Biochemist: Which surface does this minibinder cover on its target, a bacterial DUF7662 domain-containing protein?

The target: MGKYGLLADYLRHAASPVSMTFDEIDHLVGGLPASARRHRAWWANEADGRHVQARAWVQAGWRVGDVSLTQERVRFARASATDA

The starting binder: GKVVSTATLEVKGKKVEVEASDDGEIRVRLADKSATFTVSKAKKVRAFPQEIDGKPYLMVVAYDDKKKPIALLQLEVDKDGKMTLDHELRNKSD

The two are predicted to dock like this:
């Protein structure tokens, strides 16, 4: 489960797209890294083994569909087969 | 029990106070309403508002003494401020 376990579980139970601010995600993960607030690439849906956060939401069946560093907001959407 | 963590936030102009006690009690106050829950290992608490399918929720996150998130309480809030536990998620450490 790890640091991102509650976020993954929250998404697993969600029925529709989820919009969350960085601060809301920070609460669920016990501290959002500074790189998440500065770099769009941190939110990439690559499950390549170095992005444990992406593995958590991708393996839960979700992906980041939109991220805004300016508004500090992320939209998660249900993953389609195209993200394999 | 003794209050060991307090979180305060504002939701639509109304003050919300959340307290965690050393016996695992979590109390949530919104205006003149309150609700009480138990998360046995909770030592710290935080909260944020959320809207799910057009309905307002108050999301309360509990943490253990190592600041690890161990529970999420999803409280549906009606128009009068009454809070009902809609769903509860636990990290496997419990």
């Amino acid at each position: 489960m790890g640091k991102y376990g509650l976020l993954a579980d929250y998404l697993r139970h969600a029925a529709s797209p989820v919009s969350m601010t960085f601060d809301e995600i920070d609460h669920l993960v016990g501290g959002l890294p500074a790189s998440a607030r500065r770099h769009r690439a941190w939110w990439a849906n690559e499950a390549d083994g170095r992005h444990v956060q992406a593995r958590a939401w991708v393996q839960a069946g979700w992906r980041v569909g939109d991220v805004s560093l300016t508004q500090e907001r992320v939209r998660f959407a249900r993953a389609s087969a195209t993200d394999a | 029990g003794k209050v060991v963590s307090t979180a305060t936030l504002e939701v639509k102009g109304k003050k919300v106070e959340v307290e965690a006690s050393d016996d695992g009690e979590i109390r949530v106050r919104l205006a003149d309403k309150s609700a009480t829950f138990t998360v046995s290992k909770a030592k710290k608490v935080r909260a944020f508002p959320q809207e799910i399918d057009g309905k307002p929720y108050l999301m309360v996150v509990a943490y253990d003494d190592k600041k690890k998130p161990i529970a999420l309480l999803q409280l549906e809030v009606d128009k009068d401020g009454k809070m009902t536990l809609d769903h509860e998620l636990r990290n496997k450490s419990d």

Structural biologist: It covers two helical stretches and the adjoining loops and strand. The binder's Met59, Leu72 and Leu89 lie against the target's Tyr10, while its Phe48 meets the target's Met20, Glu24, His27 and Leu28. At the edge, binder Arg46 forms a salt bridge with target Asp26. The structures here are computed rather than measured, so every effect on binding is a prediction.

Biochemist: What happens when the binder takes V61K, Y63L and L89I?

Structural biologist: A predicted loss. Val61 originally rests on the target's His27, Tyr63 hydrogen-bonds to that residue's backbone, and Leu89 covers target Asp9 and Tyr10. Leucine cannot make that hydrogen bond, but the candidate has no reliable placement, and no single mutation can be blamed.

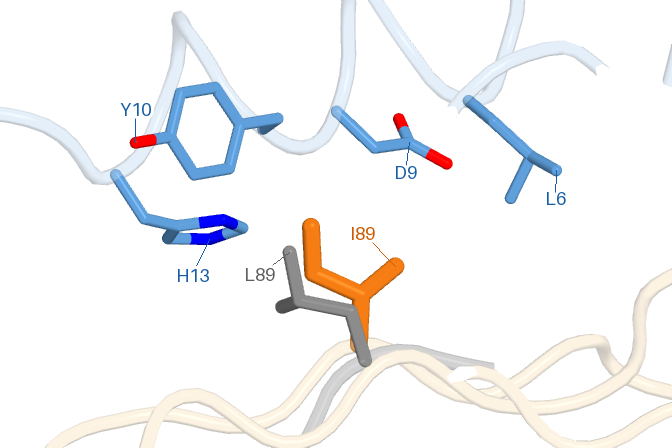
L89I near target Leu6, Asp9, Tyr10 and His13, with the old side chain gray, the new one orange and target residues blue. Dashes in these pictures mark polar contacts in a single prediction; the text counts only contacts that most of the models share.

Biochemist: And A47L, P69L and L89F?

Structural biologist: The modelled interaction gets weaker. All three enlarge side chains at the interface: Ala47 grazes the target's His27, Pro69 sits in a loop against its Val29 and Gly30, and Leu89 lies on its Tyr10. Crowding is possible, though the new contacts are uncertain.

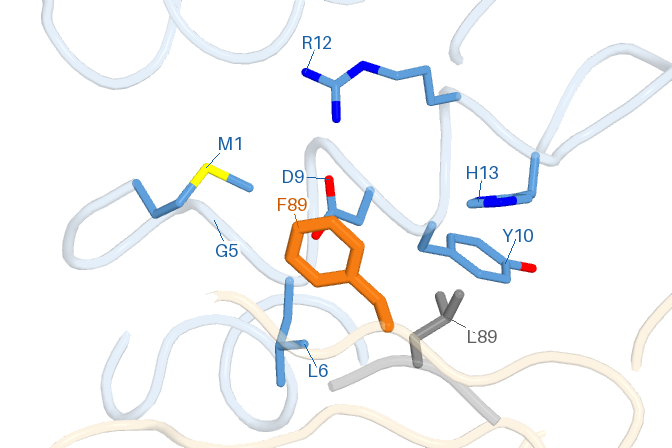
L89F, overlaid on the earlier pose, near target Asp9, Tyr10 and His13.

Biochemist: What about I52V alone?

Structural biologist: It is predicted to be tolerated, with no real change, and is not kept. Ile52 only brushes the target's Tyr10, and the shorter valine makes no lasting contact, so there is probably little to lose. Elsewhere, binder Asn91 gains a hydrogen bond to the backbone of target Gly2.

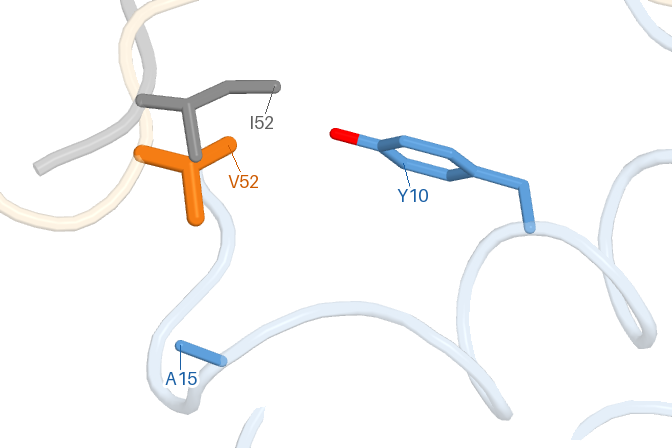
I52V beside target Tyr10 and Ala15.

Biochemist: How do F48L, P49I and H87D fare?

Structural biologist: They come out behind in the prediction, without a clear binding arrangement. Phe48 spans the patch around the target's Leu28, Pro49 skims its Glu24, and His87 leans on its His13. Leucine may cover less than the ring, but the effects cannot be separated.

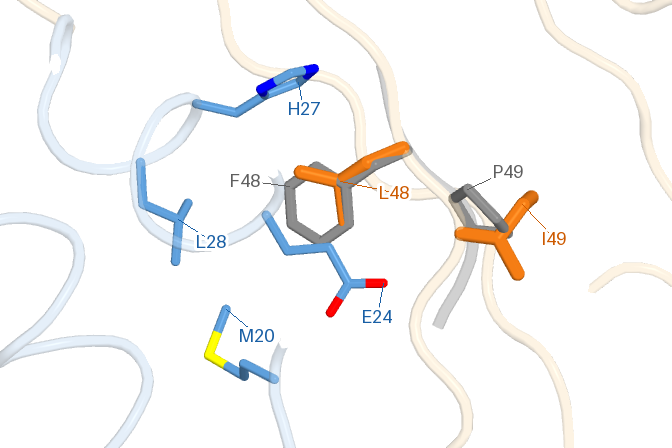
F48L and P49I, overlaid on the earlier pose, near target Met20, Glu24, His27 and Leu28.

Biochemist: Suppose the only mutation is Q50Y.

Structural biologist: That is predicted to be damaging. From its strand, Gln50 lightly touches the target's Tyr10, Ser19, Met20 and Glu24. A long, rigid tyrosine may not fit among them, though the placement is too doubtful to tell.

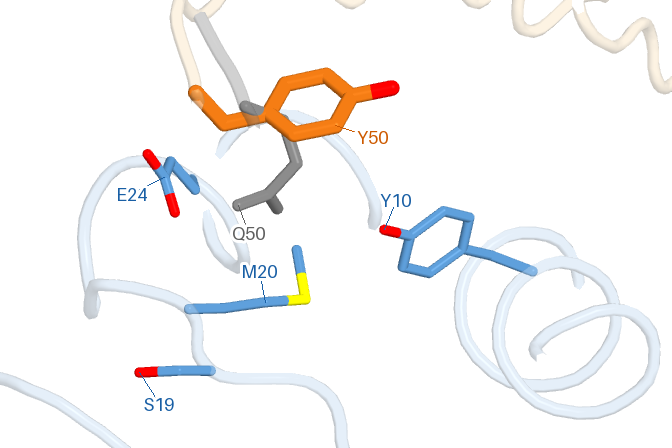
Q50Y, overlaid on the earlier pose, among target Tyr10, Ser19, Met20 and Glu24.

Biochemist: What does A47M do?

Structural biologist: It brings a predicted loss, and the complex becomes poorly defined. Ala47 hardly reaches the target's His27, so a lost contact is an unlikely explanation. This strand position may simply have little room.

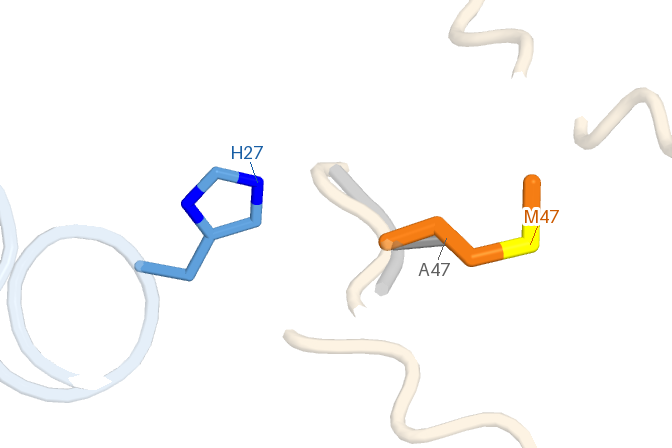
A47M, overlaid on the earlier pose, beside target His27.

Biochemist: And Q50D?

Structural biologist: The modelled interaction weakens, with no dependable pose. Aspartate shortens the side chain and puts a negative charge where glutamine approaches the target's Glu24, so repulsion is a reasonable guess.

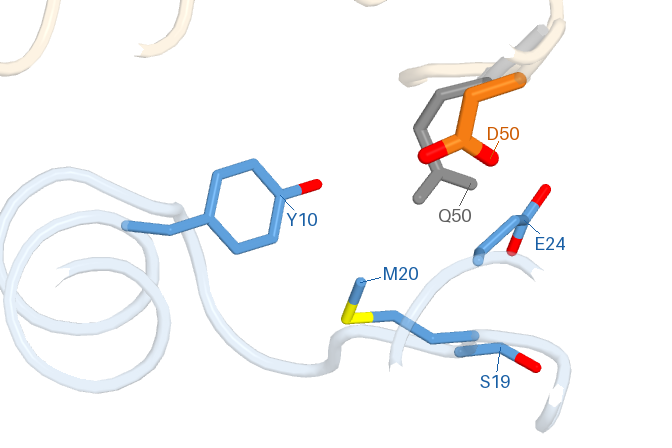
Q50D among target Tyr10, Ser19, Met20 and Glu24.

Biochemist: What comes of A47H, N91F and K92W?

Structural biologist: This candidate falls behind in the prediction. Rings replace Ala47 near the target's His27, and two loop residues: Asn91, which rests on target Leu6, and Lys92, which grazes target Met1. Where the rings settle is unresolved, and any of them could be responsible.

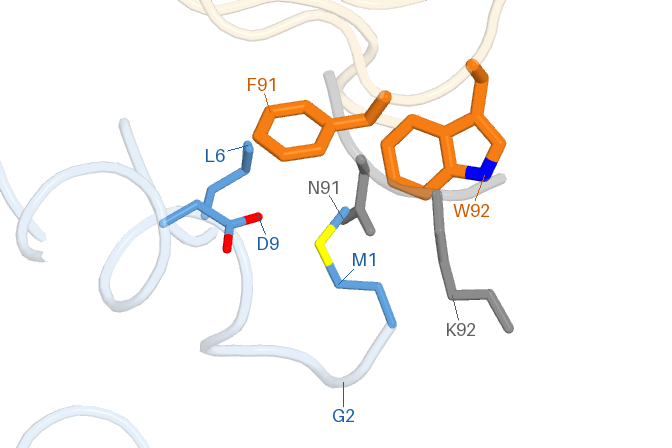
N91F and K92W near target Met1, Gly2, Leu6 and Asp9.

Biochemist: How about A47V, I52V and D53P?

Structural biologist: A predicted loss, with the binder's position uncertain. Proline cannot reproduce Asp53's side-chain hydrogen bond to the target's Ser16, and valine adds bulk near its His27. Since I52V alone is tolerated, the other mutations are likelier culprits.

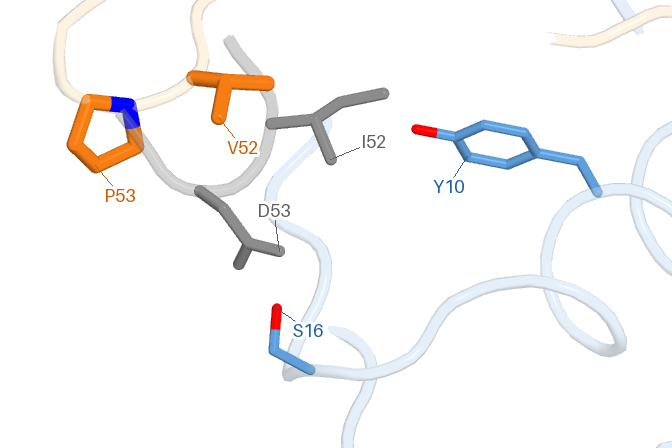
I52V and D53P, overlaid on the earlier pose, near target Tyr10 and Ser16.

Biochemist: What is the effect of H87R?

Structural biologist: A large predicted gain, making this the best design so far. His87 lies against the target's His13, whereas the arginine only brushes His13 and Tyr10, so its own contacts do not explain the gain. A flexible side chain may let the binder settle better: its Tyr63 now meets target Gly30, and its Asn91 hydrogen-bonds to the backbone of target Gly2.

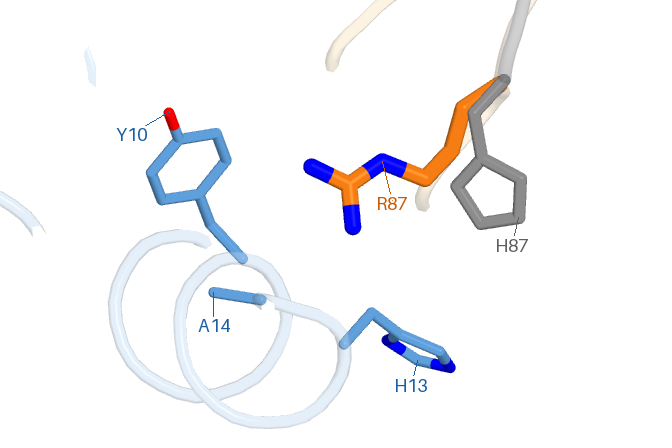
H87R beside target Tyr10, His13 and Ala14.

Biochemist: With Arg87 carried forward, what does N91W do?

Structural biologist: The modelled interaction gets much weaker, and no convincing pose emerges. Besides bonding to the target's Gly2, Asn91 nestles against its Gly5 and Leu6. Tryptophan is probably too bulky for so close an approach to the backbone.

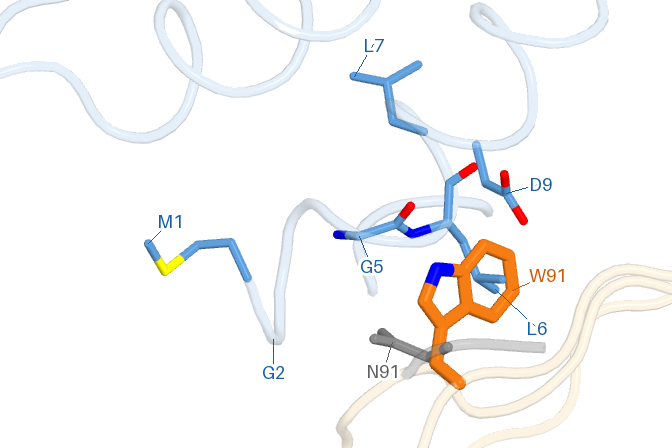
N91W, overlaid on the earlier pose, near target Gly2, Gly5 and Leu6.

Biochemist: And P49A, I52Q and V61P together?

Structural biologist: They are predicted to be advantageous, and all join the best design so far. Where isoleucine scarcely reaches the target, Gln52 hydrogen-bonds to Tyr10 and the backbone of Ala15, and rests on Ala14. Ala49 still skims target Glu24, and Pro61 keeps valine's contact with target His27. Binder Gln50 gains hydrogen bonds to target Glu24 and the Ser19 backbone, although Arg46 loses its salt bridge. The new polar contacts plausibly help, but the credit belongs to the set.

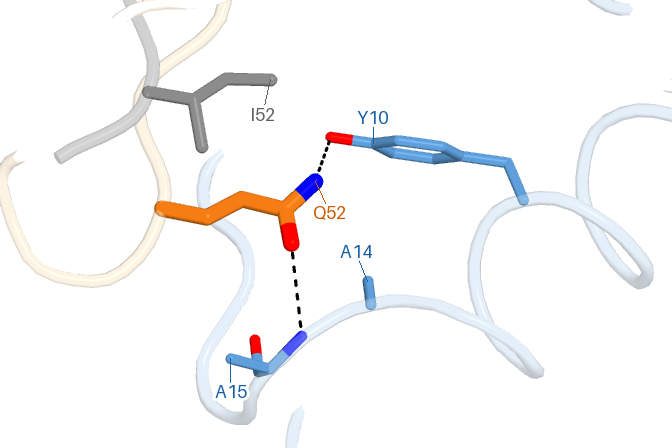
I52Q beside target Tyr10, Ala14 and Ala15.

Biochemist: On that design, what about N91K?

Structural biologist: It is predicted to be very damaging. Asn91 sits on the target's Leu6, and with lysine there the binder has no trustworthy placement. Taken with the tryptophan result, this suggests the loop needs a compact side chain.

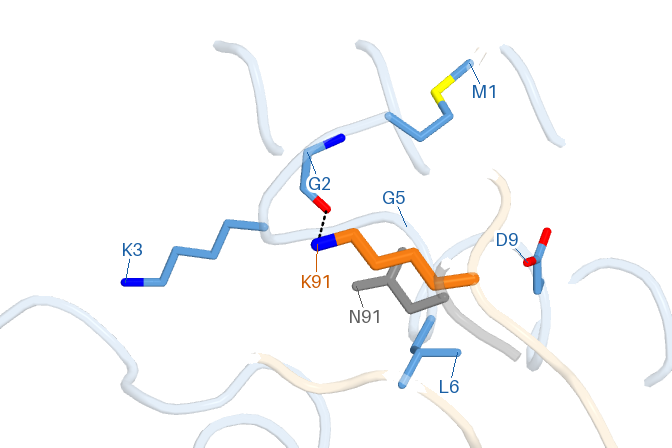
N91K near target Gly2, Lys3, Gly5, Leu6 and Asp9.

Biochemist: How does a candidate with Q52I, I70W and N91F do?

Structural biologist: It comes out far behind in the prediction, its contacts unresolved. Isoleucine cannot make Gln52's hydrogen bonds to the target's Tyr10 and Ala15. Large rings also replace Ile70, which grazes target Leu6, and Asn91, which rests on it. Lost bonds and crowding could both contribute.

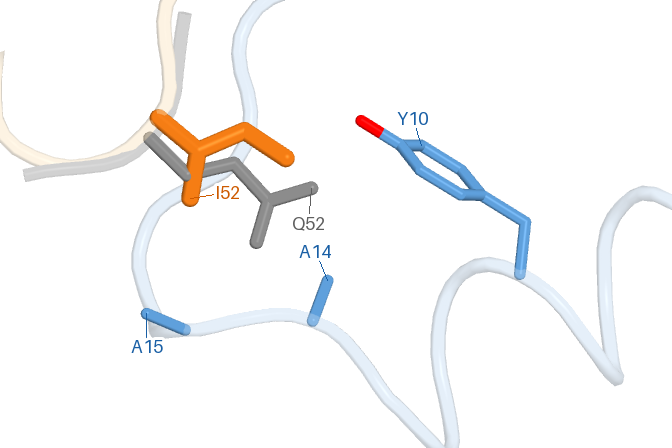
Q52I, overlaid on the earlier pose, near target Tyr10, Ala14 and Ala15.

Biochemist: And R87Y?

Structural biologist: A large predicted loss. Arginine and tyrosine both lie against the target's His13 here, so the contacts do not account for it. With histidine also trailing arginine, the position may prefer a flexible, positively charged side chain to a ring.

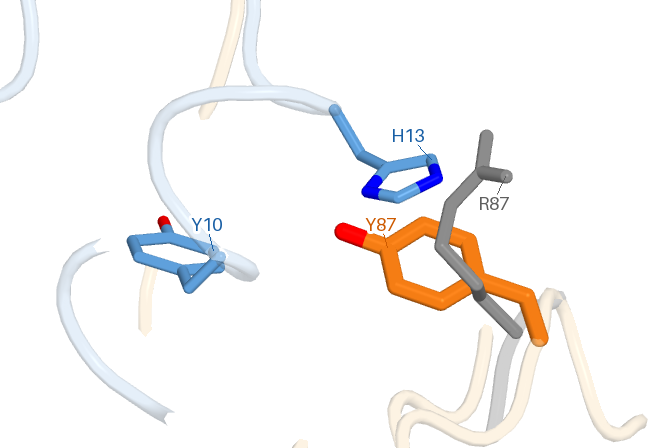
R87Y beside target Tyr10 and His13.

Biochemist: What happens with S34T, Q50H and Y63F?

Structural biologist: The modelled interaction gets stronger, and this becomes the best design so far. His50 keeps glutamine's hydrogen bonds to the target's Tyr10 and Glu24, gives up the one to Ser19, and rests on Met20. Unlike aspartate it carries no negative charge, and it is shorter than tyrosine, which may explain its fit. Phe63 trades tyrosine's bond to the target's His27 backbone for packing against Val29 and Gly30. Position 34 stays out of contact. Binder Arg46 regains its salt bridge, and Gln52 shifts from target Tyr10 toward Ser16. This candidate cannot show which mutation matters most.

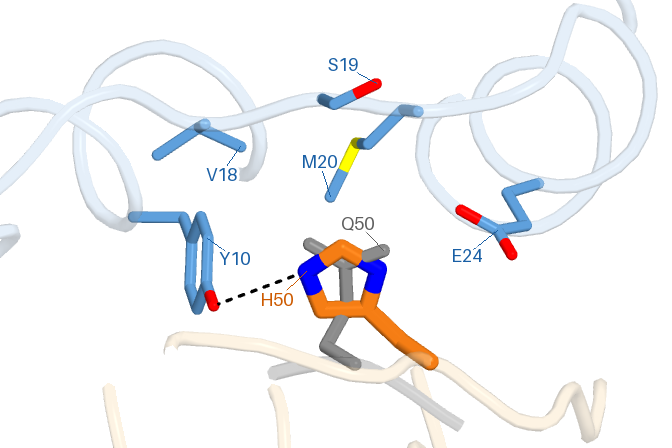
Q50H among target Tyr10, Ser19, Met20 and Glu24.

Biochemist: What does L89F do by itself on this background?

Structural biologist: It comes out ahead in the prediction and is carried forward. Phenylalanine touches the same target residues as leucine, Asp9, Tyr10 and His13, and its flat ring may cover them more fully. Binder Arg87 now leans on target His13, and the backbone of binder Arg90 hydrogen-bonds to target Asp9, though binder Lys92 comes near the like-charged target Arg12. The earlier loss involving L89F may therefore reflect its companion mutations or the different background.

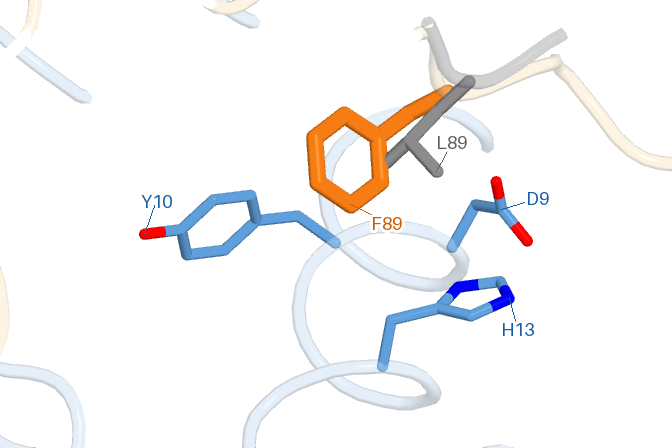
L89F against target Asp9, Tyr10 and His13.

Biochemist: And if F63Y restores the hydroxyl?

Structural biologist: That gives a predicted loss. Tyrosine recovers the hydrogen bond to the target's His27 backbone but gives up the packing on Val29 and Gly30. Binder Arg46 loses its hold on target Gly30 and the Asp26 backbone, bonding to His27 instead, and binder Pro61 leaves target Leu28. Close nonpolar contact seems worth more here than the hydrogen bond.

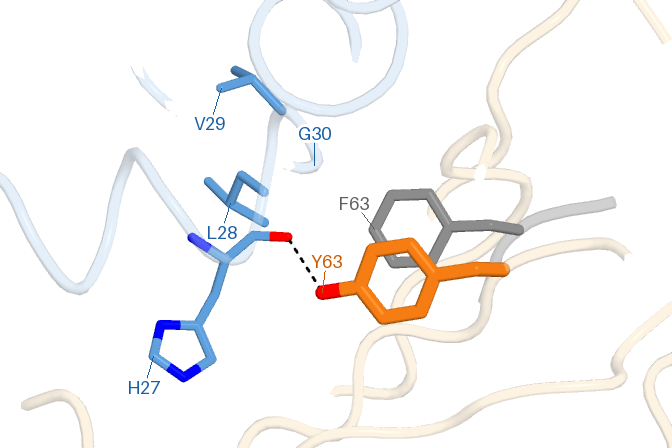
F63Y near target His27, Leu28, Val29 and Gly30.

Biochemist: What about A62V, L72R and K92E?

Structural biologist: The modelled interaction becomes far weaker. Arg72 keeps leucine's contacts with the target's Leu6 and Leu28, and adds Tyr10 and a salt bridge with Asp9. Glu92 removes the like-charge pairing with target Arg12 but makes no steady contact, and Val62, like alanine, just grazes target Leu6. However, binder Phe89 comes away from target Tyr10 and His13, and binder Asp53 loses its bond to Ser16. Burying a charge among leucines may cost more than the salt bridge returns, though that mutation is not isolated.

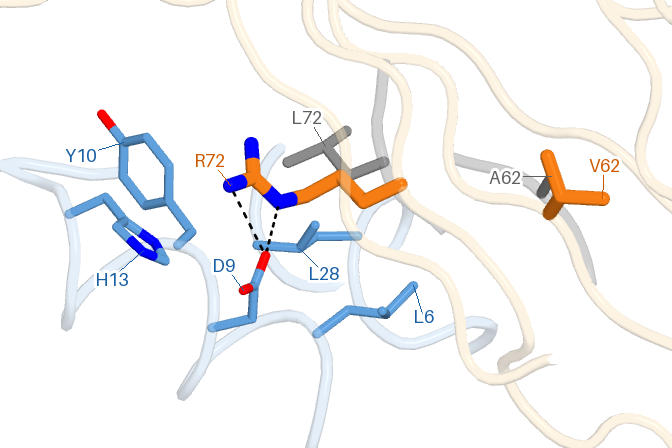
L72R and A62V near target Leu6, Asp9, Tyr10, His13 and Leu28.

Biochemist: Which design is best overall?

Structural biologist: The one carrying S34T, P49A, Q50H, I52Q, V61P, Y63F, H87R and L89F. It comes out far ahead of the start in the prediction, with a confidently modelled interface.

Its sequence: GKVVSTATLEVKGKKVEVEASDDGEIRVRLADKTATFTVSKAKKVRAFAHEQDGKPYLMVPAFDDKKKPIALLQLEVDKDGKMTLDREFRNKSD

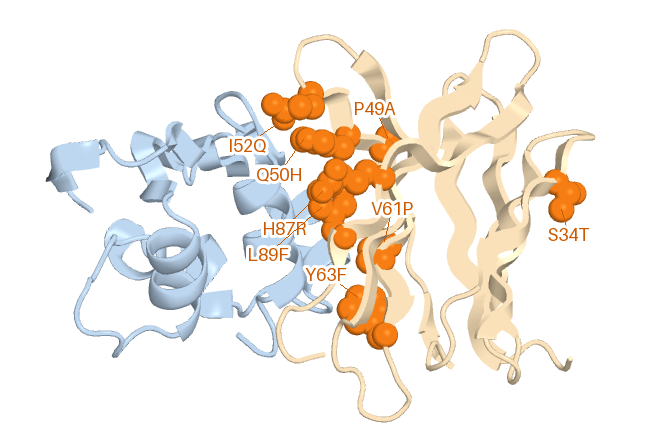
The whole final complex, with the target pale blue, the binder pale orange and side chains that differ from the start as orange spheres.

Biochemist: So what does this target want from a binder?

Structural biologist: The predictions favor a nonpolar center. The binder's Phe48, Pro61 and Leu72 gather around the target's Leu28, and its Met59 and Phe89 cover target Tyr10. Single mutations support phenylalanine over leucine at 89, and over tyrosine at 63, where it faces target Val29 and Gly30.

Around that center, they favor well-placed polar side chains: Arg87 at the target's His13, His50 between its Tyr10 and Glu24, Gln52 and Asp53 at its Ser16, Arg46 at its Asp26, and a compact Asn91 at its Gly2 and Gly5. Of these, Arg87 and Asn91 have the most direct support.

The predictions argue against tyrosine at 87, tyrosine or aspartate at 50, and larger side chains at 47 or 91. Less certainly, they discourage a charge at 72. An extra hydrogen bond or salt bridge is not favored here when it comes at the cost of nearby packing.